# Mutations in a minibinder against a bacterial Fic family protein

Target sequence (Fic family protein, possibly a single domain): YYDGRGKPRIVDVKVGFTLCPSPTLVPILMEMFVELWNHELKKEDDAPYAQAYYLHNVFESIHPFIDGNGRTGRLLLNMFLMAKGVEPIVI

Starting binder sequence (89 residues): MVEEIKERVEMIIKEIKKIIKTVKFSKERAEKFREYLKEEFKDDDEMLEIADELGEYVKLDPDAVKEVFERIFEVNIAKIHEKELKELQ

A model of the two together, with the target as the first chain:
Amino acid sequence: YYDGRGKPRIVDVKVGFTLCPSPTLVPILMEMFVELWNHELKKEDDAPYAQAYYLHNVFESIHPFIDGNGRTGRLLLNMFLMAKGVEPIVI
Amino acid sequence: MVEEIKERVEMIIKEIKKIIKTVKFSKERAEKFREYLKEEFKDDDEMLEIADELGEYVKLDPDAVKEVFERIFEVNIAKIHEKELKELQ
């Protein structure tokens, strides 16, 4: 695990207590994810790939499903890149 | 237990739809996203059909592309949900 100090509360929960949040917390955490998404989308920062990877990591830390989080996270990452007007990543 | 899983999945879909509504899509980038979908879901006939729809809407109505993205997430999440329910019995 890695240091979560100075990190968002979600990251601290992942590294400090469990790899994944309790399923009962997922809806609240997803609401927060939407707020983070909108915050990043409004930035005039021109580092969209770094922003997309940040949001991707937050989503994966929330880990809302028992399986398919990687696929869903990649869908979201590429959608953020498109929203910022840059090319999606095809892997 | 089953109801709790359903509520969680419904809330996750609801939040993702909020995200889709806030983004603007370009024709060129939607085509690149279609290429990504075909590779990611190459063994998923339902998702491949949706990817083809994306290519059609991108040519005709870029704003209608949002509905296609909603279906992409709904189909993806529905399959995860079905798997999760089977693991409970």
């Amino acid at each position: 695990y890695y240091d979560g100090r100075g990190k968002p509360r979600i990251v601290d929960v992942k590294v400090g207590f469990t790899l994944c949040p309790s399923p009962t917390l997922v809806p609240i955490l997803m609401e927060m994810f939407v707020e983070l998404w909108n915050h990043e989308l409004k930035k005039e920062d021109d580092a969209p790939y770094a922003q997309a990877y940040y949001l991707h990591n937050v989503f994966e830390s929330i880990h809302p499903f028992i399986d398919g989080n990687g696929r869903t996270g990649r869908l979201l990452l590429n959608m953020f890149l498109m929203a910022k007007g840059v090319e999606p990543i095809v892997i | 237990m089953v109801e709790e899983i359903k509520e969680r999945v419904e809330m996750i879909i609801k939040e993702i739809k909020k995200i889709i509504k806030t983004v603007k899509f370009s024709k060129e980038r939607a085509e690149k996203f279609r290429e990504y979908l075909k590779e990611e879901f190459k063994d998923d006939d339902e998702m491949l059909e949706i990817a083809d729809e994306l290519g059609e809407y991108v040519k005709l109505d870029p704003d209608a592309v949002k509905e296609v993205f909603e279906r992409i997430f709904e189909v993806n999440i529905a399959k995860i949900h079905e798997k999760e329910l089977k693991e409970l019995q």

The target site combined helical and loop surfaces. Helix 1 of the binder lay along target V26 to W37, while helices 2 and 4 converged on the target helix carrying R71, R74, L75, M79 and M82. Binder helix 2 also reached the loop around target P88, and helix 4 met the target loop from F65 to G68.

All structures and binding effects described here were computed, and none was measured. Each round was compared with the parent sequence, meaning the best design up to that point.

## Round 1: A30->M/K32->H/N76->D

With A30->M/K32->H/N76->D, the design scored far below the parent sequence, and no reliable complex was predicted. In the starting binder, A30 had grazed target M82, K32 had rested against target P88, and N76 had hydrogen-bonded to target T72 beside L75. Placing a charge next to that leucine may have been costly, but the three effects could not be separated.

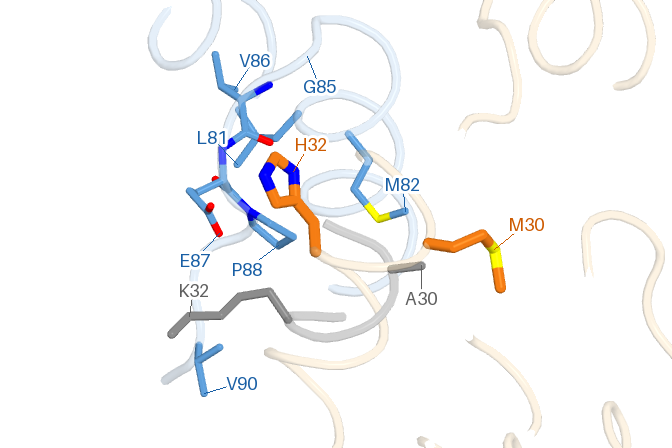
K32->H and A30->M overlaid on the parent pose near target M82, E87 and P88, with old side chains gray, new ones orange and target residues blue. Throughout, dashed lines are the polar contacts of just the one model drawn; only those that persist from model to model count as bonds in the text.

## Round 2: Y36->W/K83->R

Y36->W/K83->R came out ahead in the prediction and became the parent sequence. In binder helix 2, Y36 had touched target R74 and L75 and hydrogen-bonded to the L75 backbone. The larger indole of W36 still met both, extended to target N78, P88 and V90, and bonded to the I89 backbone instead. In helix 4, R83 preserved the lysine's salt bridge to target D67. The broader reach of tryptophan is a plausible explanation, although neither mutation was tested alone.

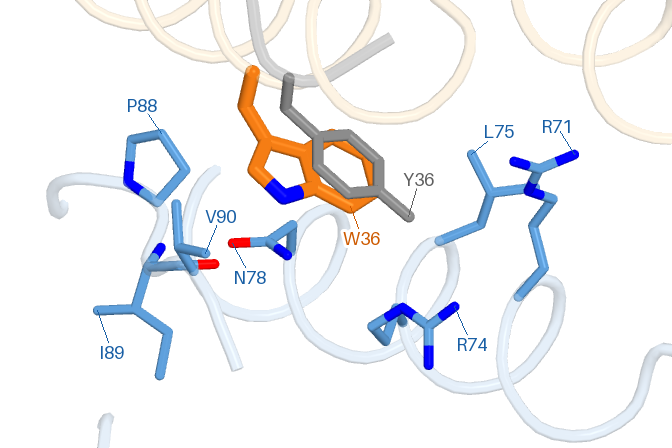
Y36->W among target R74, L75, N78, P88, I89 and V90.

## Round 3: F73->M

F73->M weakened the modelled interaction and was discarded. From binder helix 4, F73 had covered target T72, L75, L76 and M79. Methionine retained all but M79, suggesting that a broad, rigid ring fills this largely nonpolar patch better than a slender, flexible chain.

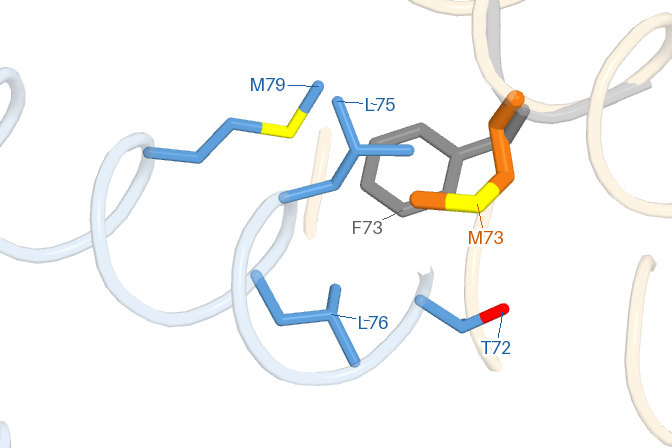
F73->M beside target T72, L75, L76 and M79.

## Round 4: R83->Q

The modelled interface was essentially unchanged by R83->Q, and the parent sequence was retained. Glutamine gave up the salt bridge to target D67 and found no stable partner of its own. This ion pair, near the end of binder helix 4, therefore seemed to contribute little, which also pointed toward W36 as the source of the gain in round 2.

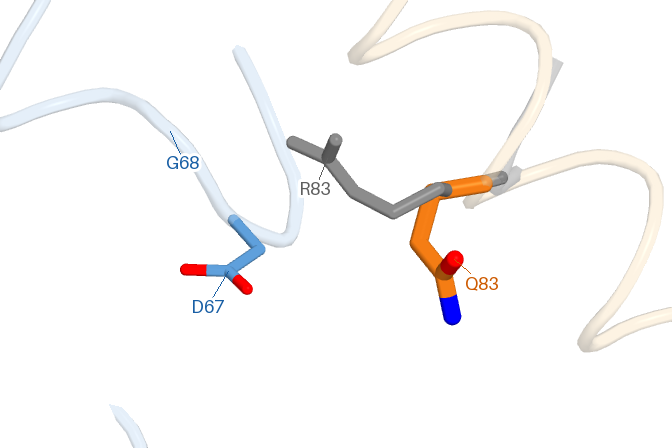
R83->Q near target D67 and G68.

## Round 5: E40->N

E40->N made the design far less likely to bind, by the model, and left it without a dependable bound structure. E40, in binder helix 2, had formed salt bridges with target R71 and R74, along with a backbone hydrogen bond to R71. Asparagine is shorter and neutral, so it presumably could not satisfy the paired arginines. The glutamate was kept.

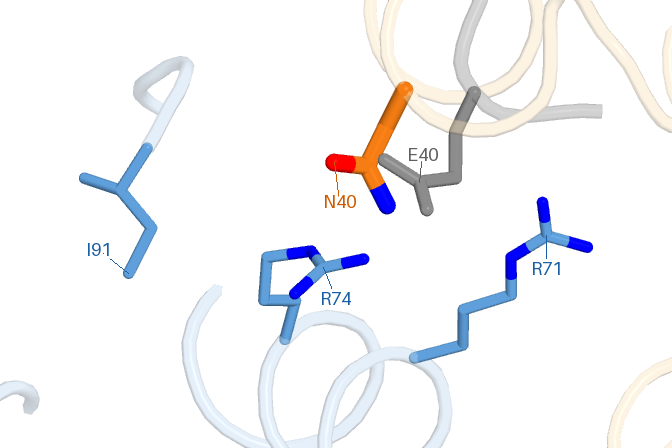
E40->N near target R71 and R74.

## Round 6: I80->L

The modelled interface deteriorated sharply with I80->L, which was rejected. At this helix 4 position of the binder, both isomers touched target F65 and G68, so the contacts did not explain the loss. One possibility is that branching close to the backbone lets isoleucine fit this loop more snugly.

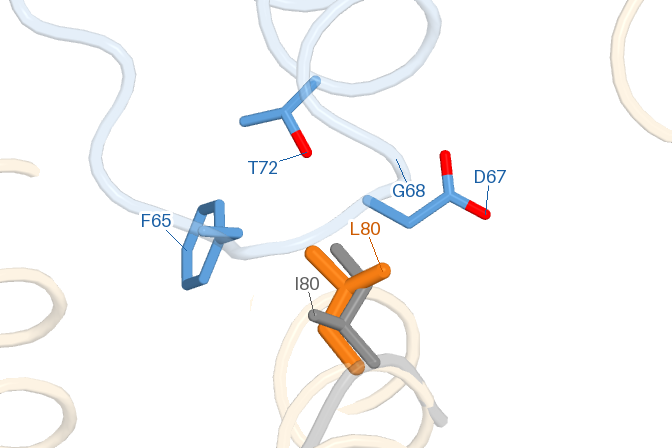
I80->L against target F65 and G68.

## Round 7: R29->Y/F41->D

R29->Y/F41->D fell far behind in the prediction and was dropped. In binder helix 2, Y29 kept the arginine's contacts with target M82 and G85, added V86 and E87, and hydrogen-bonded to the G85 backbone. D41 exchanged the phenylalanine's packing against target R71 and L75 for a salt bridge to R71.

The surrounding network also rearranged: binder E40 and D43 lost their bridges to target R71, while binder D44 and N76 engaged it instead. Uncovering target L75 and disturbing these ion pairs may have outweighed the new contacts, though neither mutation was isolated.

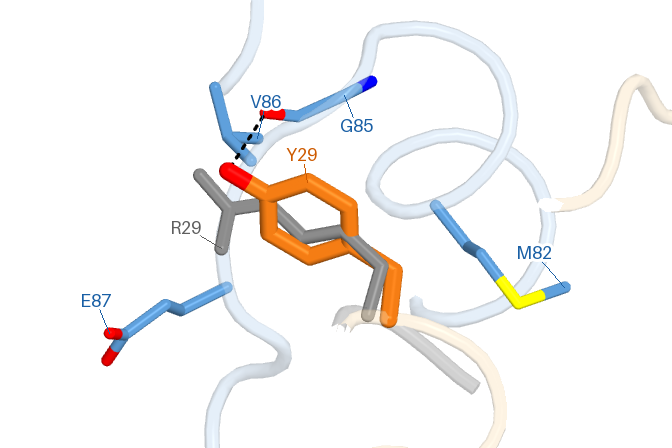
R29->Y beside target M82, G85, V86 and E87.

## Round 8: R29->Q

R29->Q strengthened the modelled interaction and was carried forward. Like arginine, binder Q29 touched target M82 and G85, but it also reached P88 and hydrogen-bonded to the V86 backbone. A shorter, neutral side chain may sit more easily against this turn. Contacts shifted elsewhere too, with binder F33 gaining target L75 and binder W36 losing target N78, so the new hydrogen bond was not necessarily the cause.

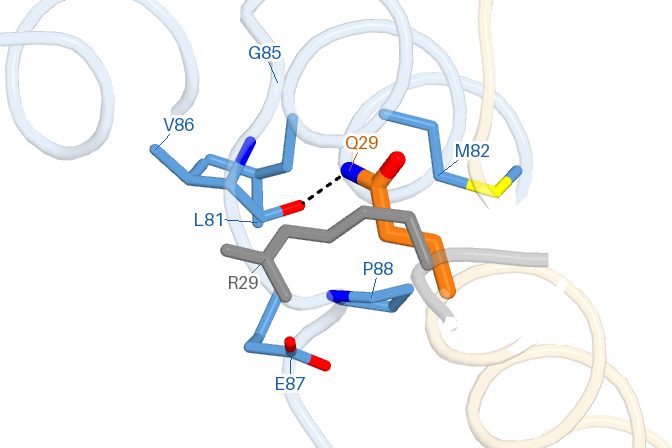
R29->Q near target M82, G85, V86 and P88.

## Round 9: A30->Y

A30->Y scored below the parent sequence and was set aside. Alanine in binder helix 2 had only brushed target M82, and tyrosine made no lasting target contact. Among other shifts, binder Q29 lost its bond to the target V86 backbone and binder V23 lost target M82. The added bulk probably disturbed its neighbours without contributing any interface.

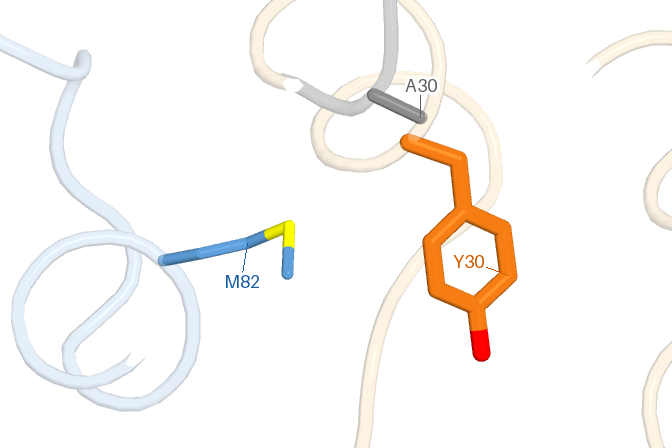
A30->Y near target M82.

## Round 10: F33->Y

The modelled interface improved with F33->Y, giving a new parent sequence. The ring at binder position 33, in helix 2, stayed against target N78, M79 and M82, while a hydrogen bond to the target L75 backbone replaced simple packing against that residue. Binder Y36 had bonded to the same backbone in the starting design. Tyrosine likely suited the site by supplying a polar partner while preserving aromatic cover of the methionines.

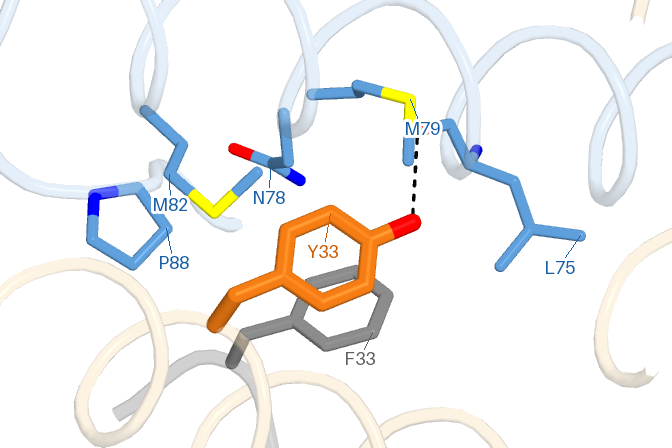
F33->Y among target L75, N78, M79 and M82.

## Round 11: K32->Y

With K32->Y, the modelled interaction became much weaker, so lysine stayed. K32 in binder helix 2 had lain against target E87 and P88 and formed a salt bridge with E87. Tyrosine touched the same residues but could not pair with the acid. The lost positive charge was the likely cost, although a poor fit of the ring could also have contributed.

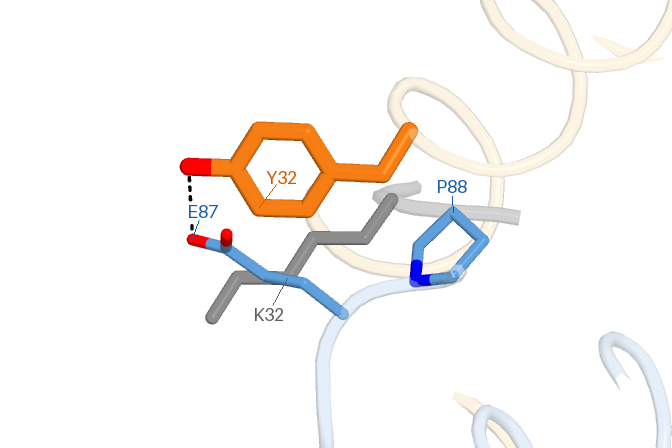
K32->Y beside target E87 and P88.

## Round 12: K24->P

K24->P scored about level with the parent sequence and was not adopted. In the loop after binder helix 1, lysine had only skimmed target M82 and A83. Proline settled against A83, while binder I19 lost touch with target L76. The loop appeared to tolerate a more constrained backbone without benefiting from it.

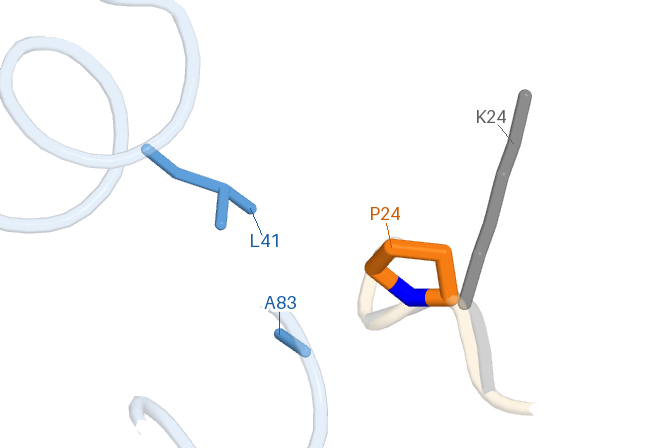
K24->P near target L41 and A83.

## Round 13: E15->N

E15->N left the design about as likely to bind, by the model, and the parent sequence stood. E15 in binder helix 1 had touched target M30 and E31, placing like charges close together. Asparagine removed that pairing and added contact with target V34. The apparent repulsion was probably mild, perhaps because solvent screened it.

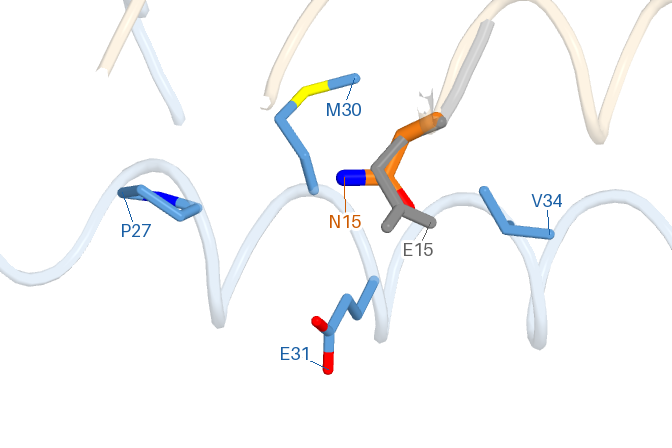
E15->N near target M30, E31 and V34.

## Round 14: D43->M

D43->M came out far behind in the prediction, yielding no trustworthy binding pose, and was discarded. D43, in the loop after binder helix 2, had formed a salt bridge with target R71, which methionine cannot do. Together with round 5, this suggested that the arginine needs acidic partners at both binder positions 40 and 43.

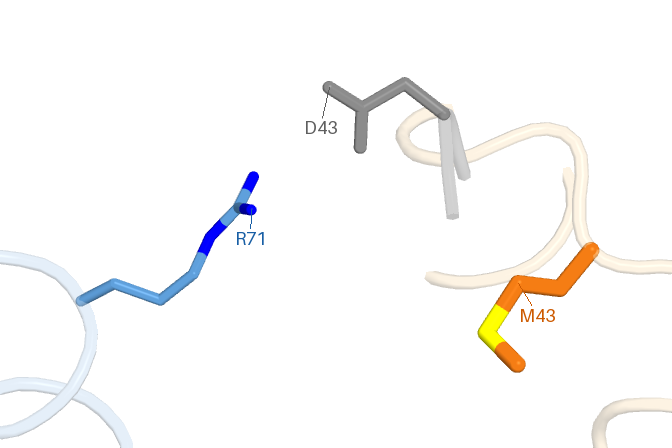
D43->M overlaid on the parent pose near target R71.

## Round 15: I12->V/Q29->G/V58->I

I12->V/Q29->G/V58->I scored above the parent sequence and replaced it. In binder helix 1, V12 kept target F65 and traded V26 for M30, while nearby binder R8 gained a hydrogen bond to the target P64 backbone. Binder Q29, by then touching only target G85, gave way to a glycine that just grazed target M82. Position 58, in binder helix 3, had no persistent target contact before or after.

The smaller residues may have let the helices settle differently, but no single mutation could be credited. The glutamine's earlier hydrogen bond was evidently dispensable.

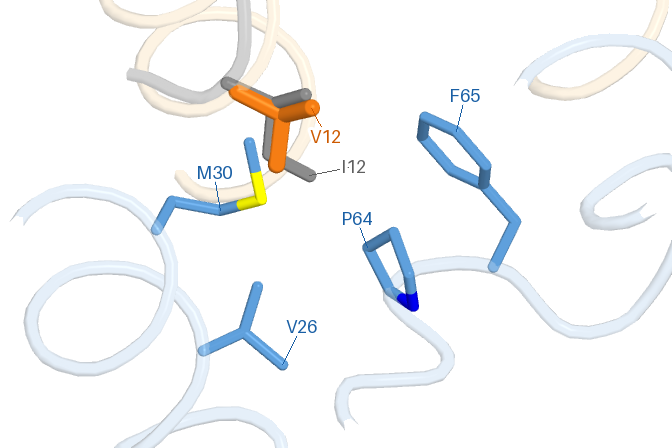
I12->V among target V26, M30, P64 and F65.

## Round 16: E15->W/Y33->M/I80->N

E15->W/Y33->M/I80->N caused a large deterioration of the modelled interface and was not retained. Binder W15 kept target M30 and exchanged E31 for P27 and V34. Binder M33 still touched target N78, M79 and M82 but lacked the hydrogen bond to the L75 backbone. Polar N80 held on to target G68 and lost F65. Binder D43 also lost its bridge to target R71. The losses at binder positions 33, 43 and 80 were all consistent with earlier rounds, but their shares of the decline were unknown.

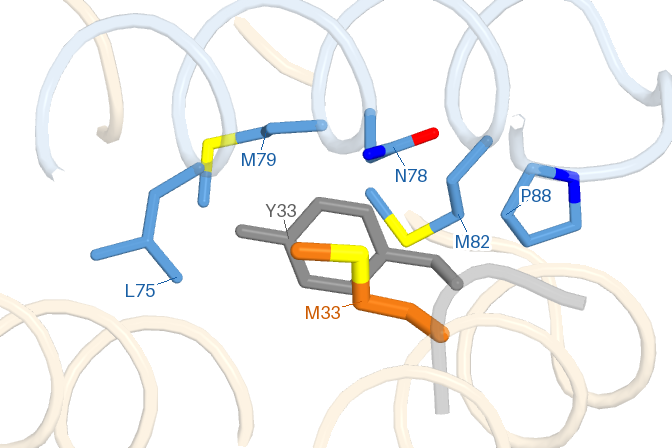
Y33->M among target L75, N78, M79 and M82.

## Round 17: R8->I

After R8->I, the design was less likely to bind, by the model, and arginine was kept. Both residues, in binder helix 1, lay against target P23 and V26, but only arginine hydrogen-bonded to the target P64 backbone. Its long chain and polar tip apparently served both surfaces, whereas isoleucine could serve only the nonpolar one.

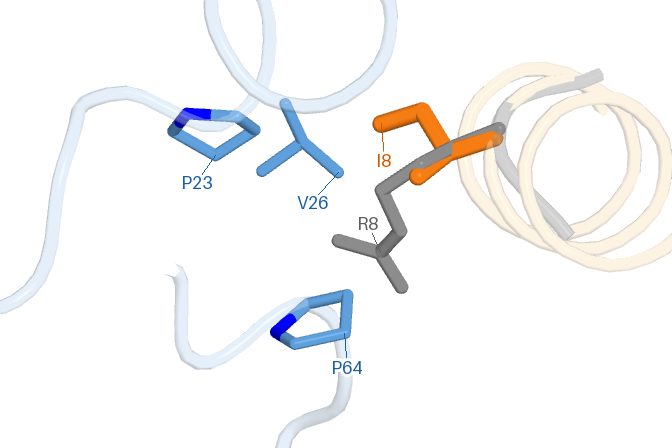
R8->I near target P23, V26 and P64.

## Final design and target preferences

The best design came from round 15 and differed from the start by I12->V/R29->G/F33->Y/Y36->W/V58->I/K83->R. It scored far above the starting binder, and its interface was predicted with confidence.

Final binder sequence: MVEEIKERVEMVIKEIKKIIKTVKFSKEGAEKYREWLKEEFKDDDEMLEIADELGEYIKLDPDAVKEVFERIFEVNIAKIHERELKELQ

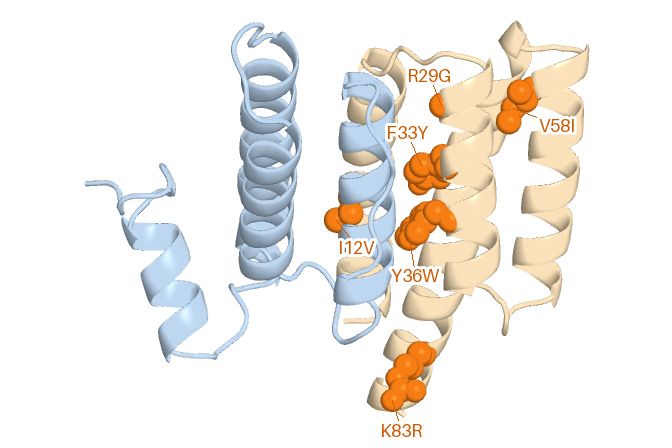
The final complex, with the target pale blue, the binder pale orange and side chains that differ from the start shown as orange spheres.

The predictions favored aromatic cover of the target helix bearing L75, M79 and M82. Binder position 33 did best as tyrosine, which added a backbone hydrogen bond, and position 73 did better as phenylalanine than methionine. Tryptophan at 36, spanning from this helix to target P88, and phenylalanine at 41 were also supported, though only by combined mutations. Against target F65 and G68, binder position 80 preferred isoleucine even over leucine.

Around this core, the model favored specific polar partners: binder E40 facing target R71 and R74, binder D43 facing target R71, binder K32 facing target E87, and binder R8 reaching the target P64 backbone. By contrast, the salt bridge from binder position 83, the like-charge pair at 15 and the loop residue at 24 mattered little in the substitutions tried. The predictions argued against neutralizing binder positions 32, 40 or 43, adding bulk at 30, or assuming that extra contacts near position 29 would ensure a better design.